Edits to a minibinder against a putative pre-16S rRNA nuclease from Bacillota

Target sequence, possibly a single domain of the nuclease: MKILAVDLGDTRTGLAVSDDSEFLASPVCIITERNKDVLLEKITDQAKQLGVCALVMGYPRNMDGSAGPRAQLCAQFAERLKESTGLPVTLWDERCTTVVATGYLNTTNVRGKKRKAVMDAAAASIILQDYLDYRRNQNR

Starting 72-residue minibinder: DDENDEVFFVMFQIHAARLLRLAREHRRQGGRDPRLSREIREIARYLARQARKRGNPRARRLFREVIRFLAQ

The site spanned a strand region of the target around Leu24 and Pro27, the adjoining loop residue Phe23, and a helical surface bearing Tyr104, Val118, Ile126, Asp133 and Arg136. The binder met it with helices 1 and 2. All structures and binding changes came from a prediction model, not from experiments. Each variant was made from, and compared with, the best design so far, called the reference.

Leucine in place of Met11, with aspartate in place of Arg35, lowered predicted affinity. Met11 in helix 1 had rested against target Pro27 and Ser125, while Arg35 in helix 2 lay near the like-charged target Arg140. The variant could not be placed reliably. Losing methionine's flexible fit may have outweighed any relief of repulsion.

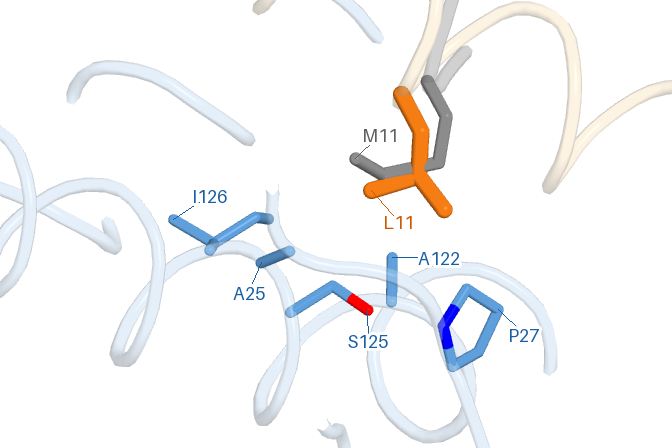
Leucine (new side chain, orange) in place of Met11 (old, gray), with target residues including Pro27 and Ser125 in blue. Only one of the repeated predictions is pictured each time, with dashes for its possible hydrogen bonds; the discussion ignores those that don't recur across predictions.

Phenylalanine in place of Glu6 and valine in place of Ala17 gave a poorer predicted binder. In helix 1, Glu6 had contacted target Val110 and Ala17 had grazed target Tyr104. Both edits added nonpolar bulk, but the modelled complex was too uncertain to explain the loss.

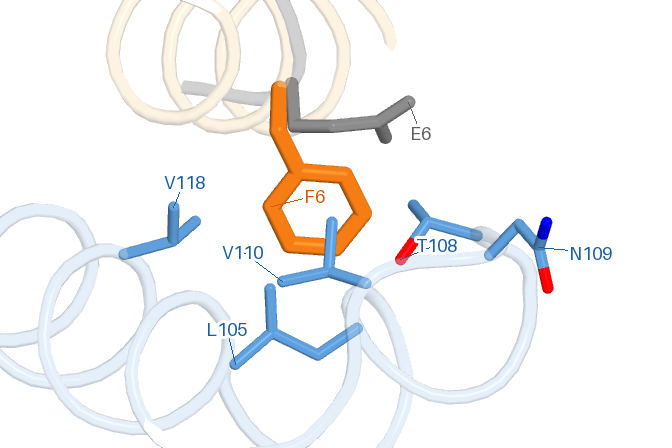
Phenylalanine in place of Glu6, overlaid on the reference pose near target Thr108, Val110 and Val118.

Glutamate in place of Asp2 left predicted affinity about the same. Asp2, at the start of helix 1, had only brushed target Lys114, and the longer acid found no lasting partner.

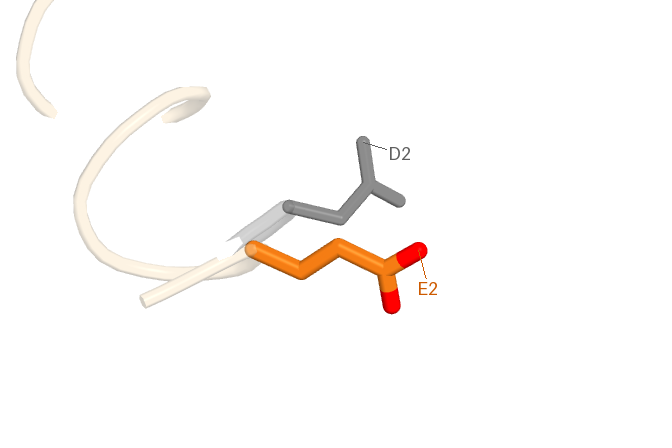
Glutamate in place of Asp2, with the old binder overlaid on the new pose and no target residue close enough to draw.

Isoleucine in place of Val10, with tyrosine in place of Ile14, was comparable by the score. In helix 1, position 10 exchanged target Val118 for Tyr104 and Leu105. Position 14 kept target Tyr104 and Ile126 and added Val100 and Gln129. Binder Met11 lost target Pro27, perhaps offsetting those gains.

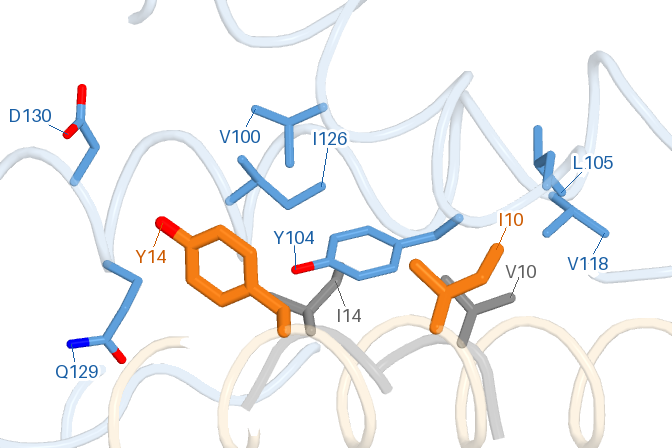
Isoleucine in place of Val10 and tyrosine in place of Ile14, near target Tyr104, Leu105 and Ile126.

Serine in place of Glu3 and glutamine in place of Arg35 made little difference to predicted binding. Glu3 in helix 1 had lightly touched target Lys114, Ala117 and Val118. Removing the positive charge near target Arg140 brought no evident benefit in this pairing, although the variant's placement was uncertain.

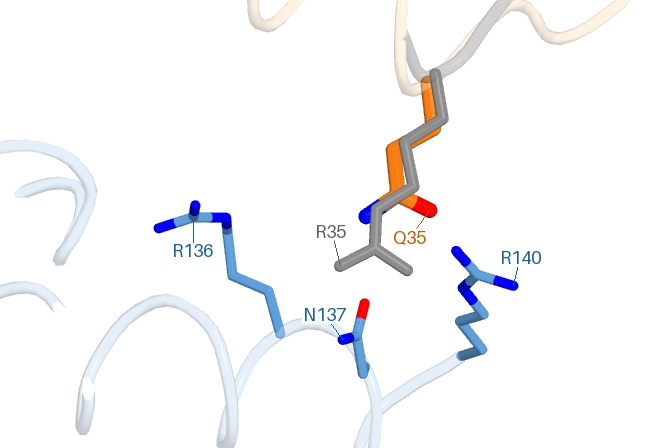
Glutamine in place of Arg35, overlaid on the reference pose near target Arg136 and Arg140.

With phenylalanine in place of Ala17 and tyrosine in place of Glu39, predicted affinity held roughly level. Glu39 in helix 2 had lain against target Phe23 and formed a salt bridge with target Arg136, which tyrosine cannot make. No dependable structure showed whether either new ring compensated. The starting design remained the reference.

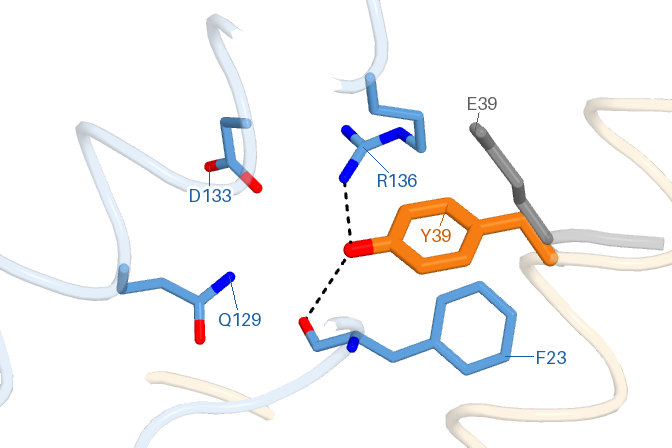
Tyrosine in place of Glu39, near target Phe23 and Arg136.

Histidine in place of both Glu42 and Tyr46 was predicted to improve binding, and both helix 2 edits were carried forward. Glu42 had contacted target Phe23, whereas His42 hydrogen-bonded to target Asp19. His46 preserved tyrosine's contact with target Leu24. Replacing an acid with a hydrogen-bond donor beside a target aspartate plausibly helped, but neither edit was tested alone.

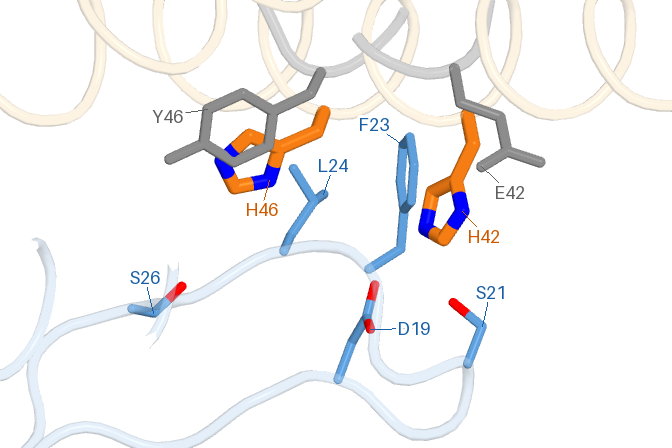
Histidine in place of Glu42 and Tyr46, near target Asp19, Phe23 and Leu24.

Glutamate in place of Asp2, with proline in place of Leu22, decreased predicted affinity. In this reference Asp2 formed a salt bridge with target Lys114, while Leu22 had no persistent target contact. Proline lacks a backbone amide hydrogen and may have disrupted helix 1, though no reliable complex emerged to show it.

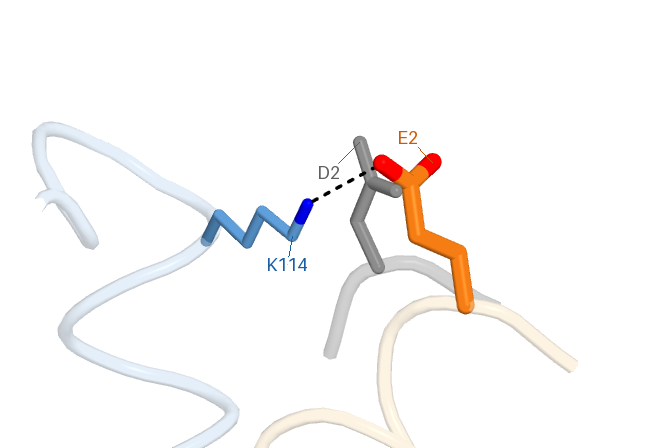
Glutamate in place of Asp2, beside target Lys114.

Aspartate in place of Arg21 and phenylalanine in place of Glu39 made a far poorer predicted binder. Arg21 in helix 1 had skimmed target Asp133, and Glu39 had engaged target Phe23 and Arg136. The binding geometry was unresolved. An acid introduced near target Asp133 may have compounded the loss of the salt bridge to Arg136.

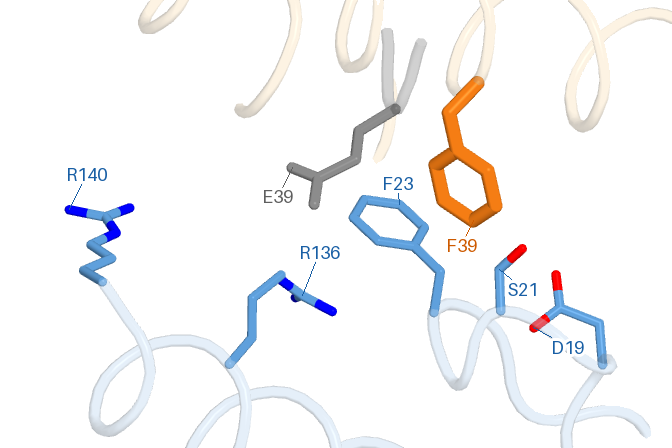
Phenylalanine in place of Glu39, near target Phe23, Arg136 and Arg140.

With alanine in place of Asp2 and phenylalanine in place of Val10, predicted affinity rose sharply, and this variant became the reference. Ala2 gave up the salt bridge to target Lys114. Where Val10 had touched only target Leu105, Phe10 also reached Val118, Ala122 and Ile126, suggesting that the ring filled a nonpolar hollow too large for valine. The binder also shifted: its Glu3 gained target Ala121, its Ile14 left target Ile126, and its Arg18 left target Gln129. The two edits' contributions were not separated.

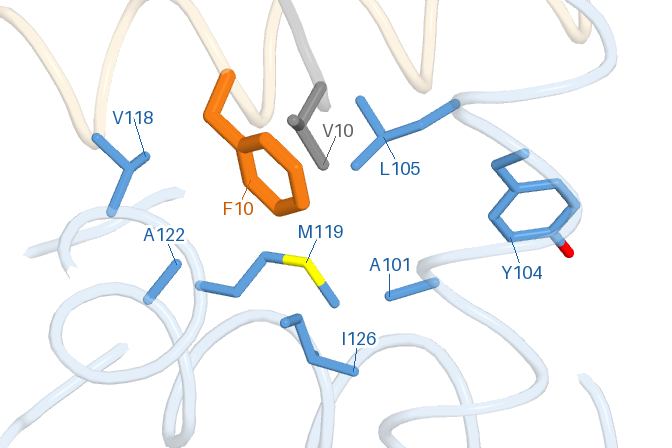
Phenylalanine in place of Val10, among target Leu105, Val118, Ala122 and Ile126.

Alanine in place of Glu3, with tyrosine in place of Met11, was predicted to impair binding severely. Glu3 had paired with target Arg12 and contacted Ala121, and Met11 had lain against target Pro27 and Ser125. Alanine cannot form that salt bridge, and a rigid ring may have fitted poorly at position 11, but the model offered no trustworthy arrangement.

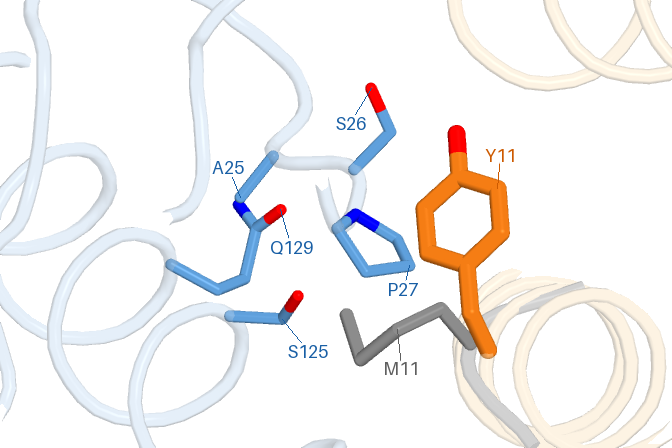
Tyrosine in place of Met11, near target Pro27, Ser125 and Gln129.

Threonine in place of Val7 caused a steep fall in predicted affinity. This helix 1 position kept target Ala121 and Ala122 but lost Pro27. Binder Glu3 also lost target Ala121, and binder Ile43 lost target Phe23. Because threonine is close to valine in size, the likely cause was a hydroxyl group placed against a nonpolar patch, where it would shed water without gaining a good partner.

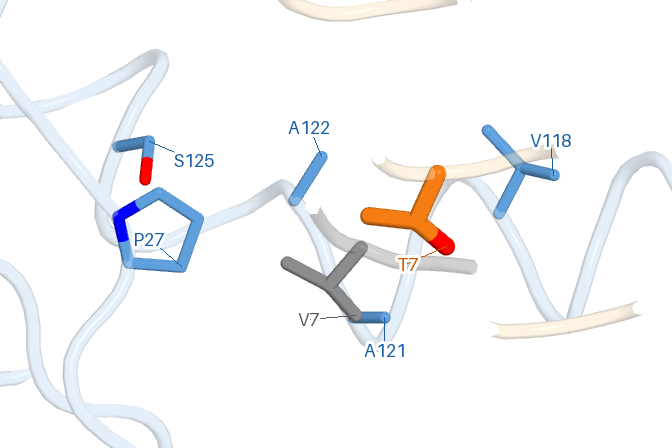
Threonine in place of Val7, near target Pro27, Ala121 and Ala122.

Tryptophan in place of Phe10, with aspartate in place of Glu39, was far inferior by the score. Trp10 retained phenylalanine's partners and added target Tyr104 and Thr108, hydrogen-bonding to the latter. Asp39 kept target Phe23 and made a salt bridge with Arg136, which Glu39 lacked in this reference. These added contacts did not explain the loss, although the larger ring may have strained the fit.

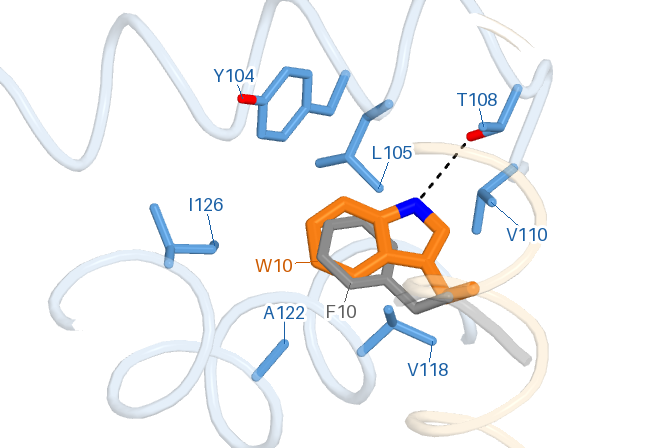
Tryptophan in place of Phe10, among target Tyr104, Leu105, Thr108 and Val118.

Methionine in place of Glu6 increased predicted affinity and was retained. Glu6 had no stable target contact in this reference, whereas Met6 lay against target Val118. A flexible nonpolar chain probably extended the hydrophobic face one helical turn from binder Phe10.

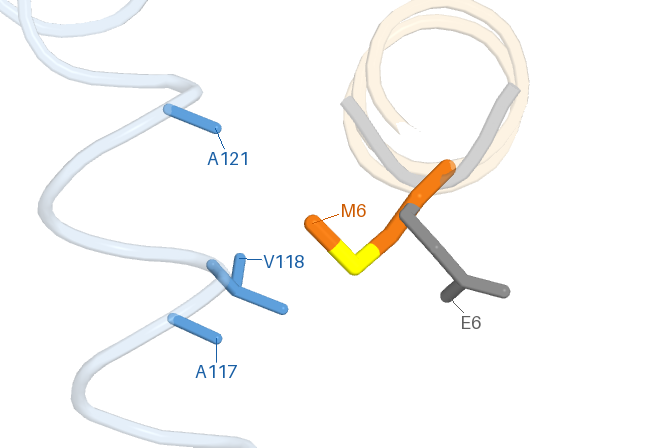
Methionine in place of Glu6, near target Ala117, Val118 and Ala121.

Leucine in place of Arg18 and phenylalanine in place of His46 greatly decreased predicted affinity. Arg18 in helix 1 had formed a salt bridge with target Asp133 despite lying near target Arg136, and His46 had contacted target Leu24. Loss of the charge pair was a plausible cause, but the variant's position on the target was unclear.

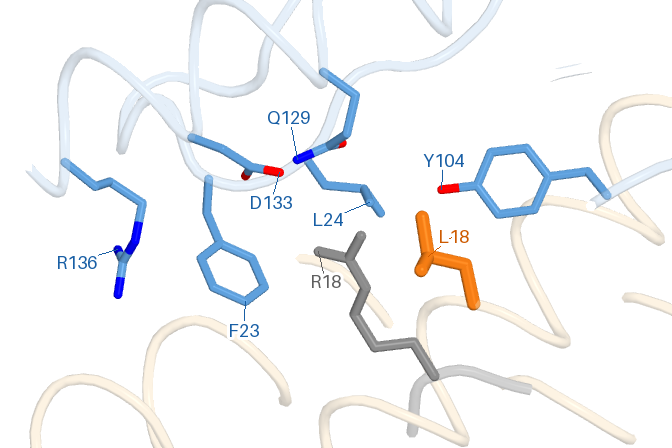
Leucine in place of Arg18, near target Gln129, Asp133 and Arg136.

Threonine in place of Arg18, with methionine in place of His42, yielded a much poorer predicted binder. His42 had touched target Phe23 and hydrogen-bonded to Asp19. Methionine's side chain cannot donate that bond, nor can threonine form a salt bridge with target Asp133. Either loss could have mattered, and the new contacts could not be assigned.

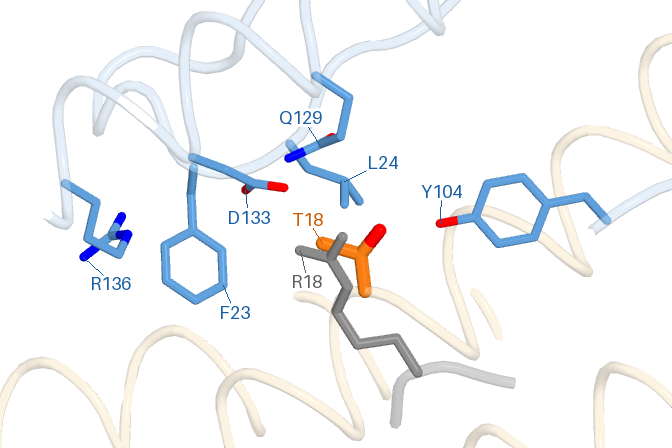
Threonine in place of Arg18, near target Gln129, Asp133 and Arg136.

Alanine in place of Val7, with aspartate in place of Glu39, gave a better predicted binder, and both edits were kept. Ala7 retained target Pro27, Ala121 and Ala122, while Asp39 kept target Phe23 and added a salt bridge with Arg136. Binder Met6 gained target Ala117 and binder Met11 gained target Gln129, so the smaller alanine may have let helix 1 settle closer. Neither edit was isolated, but Asp39's presence here pointed to Trp10 as the likelier problem in their earlier pairing.

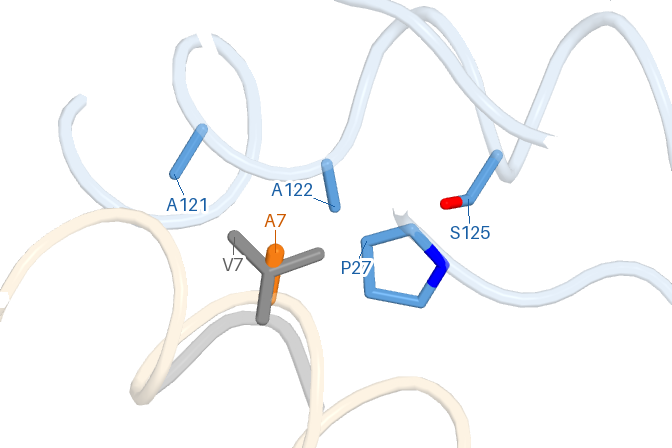
Alanine in place of Val7, near target Pro27, Ala121 and Ala122.

This last variant was the best overall and a far better predicted binder than the start. It carried Ala2, Met6, Ala7, Phe10, Asp39, His42 and His46, and its interface was modelled with confidence.

Final sequence: DAENDMAFFFMFQIHAARLLRLAREHRRQGGRDPRLSRDIRHIARHLARQARKRGNPRARRLFREVIRFLAQ

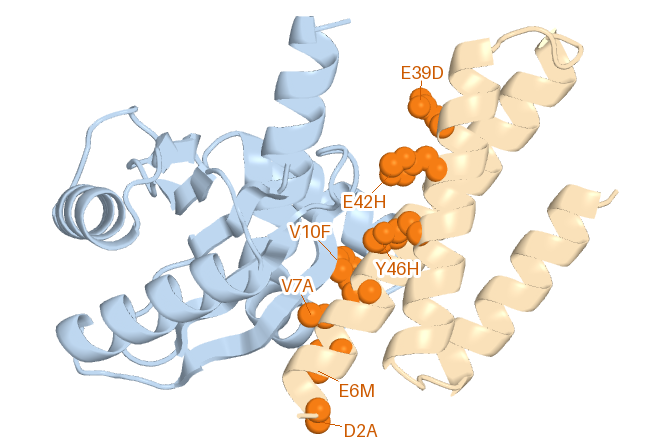
The final complex, with the target pale blue, the binder pale orange and side chains that differ from the start as orange spheres.

Overall, the predictions favored a nonpolar face on binder helix 1 with closely matched side-chain sizes. It comprised phenylalanine at position 10 among target Leu105, Val118, Ala122 and Ile126, a small nonpolar residue at 7, methionines at 6 and 11, and isoleucine at 14 beside target Tyr104. Around this core, the favored design paired binder Glu3 with target Arg12, binder Arg18 with target Asp133, and binder Asp39 with target Arg136. On helix 2, histidine at 42 hydrogen-bonded to target Asp19, while binder Ile43 and His46 together covered target Phe23 and Leu24.

The predictions most directly disfavored polar threonine at position 7. With less certainty, because the edits came in pairs, they also argued against tryptophan at 10, leucine or tyrosine at 11, removal of arginine at 18, an acid at 21 and proline within helix 1.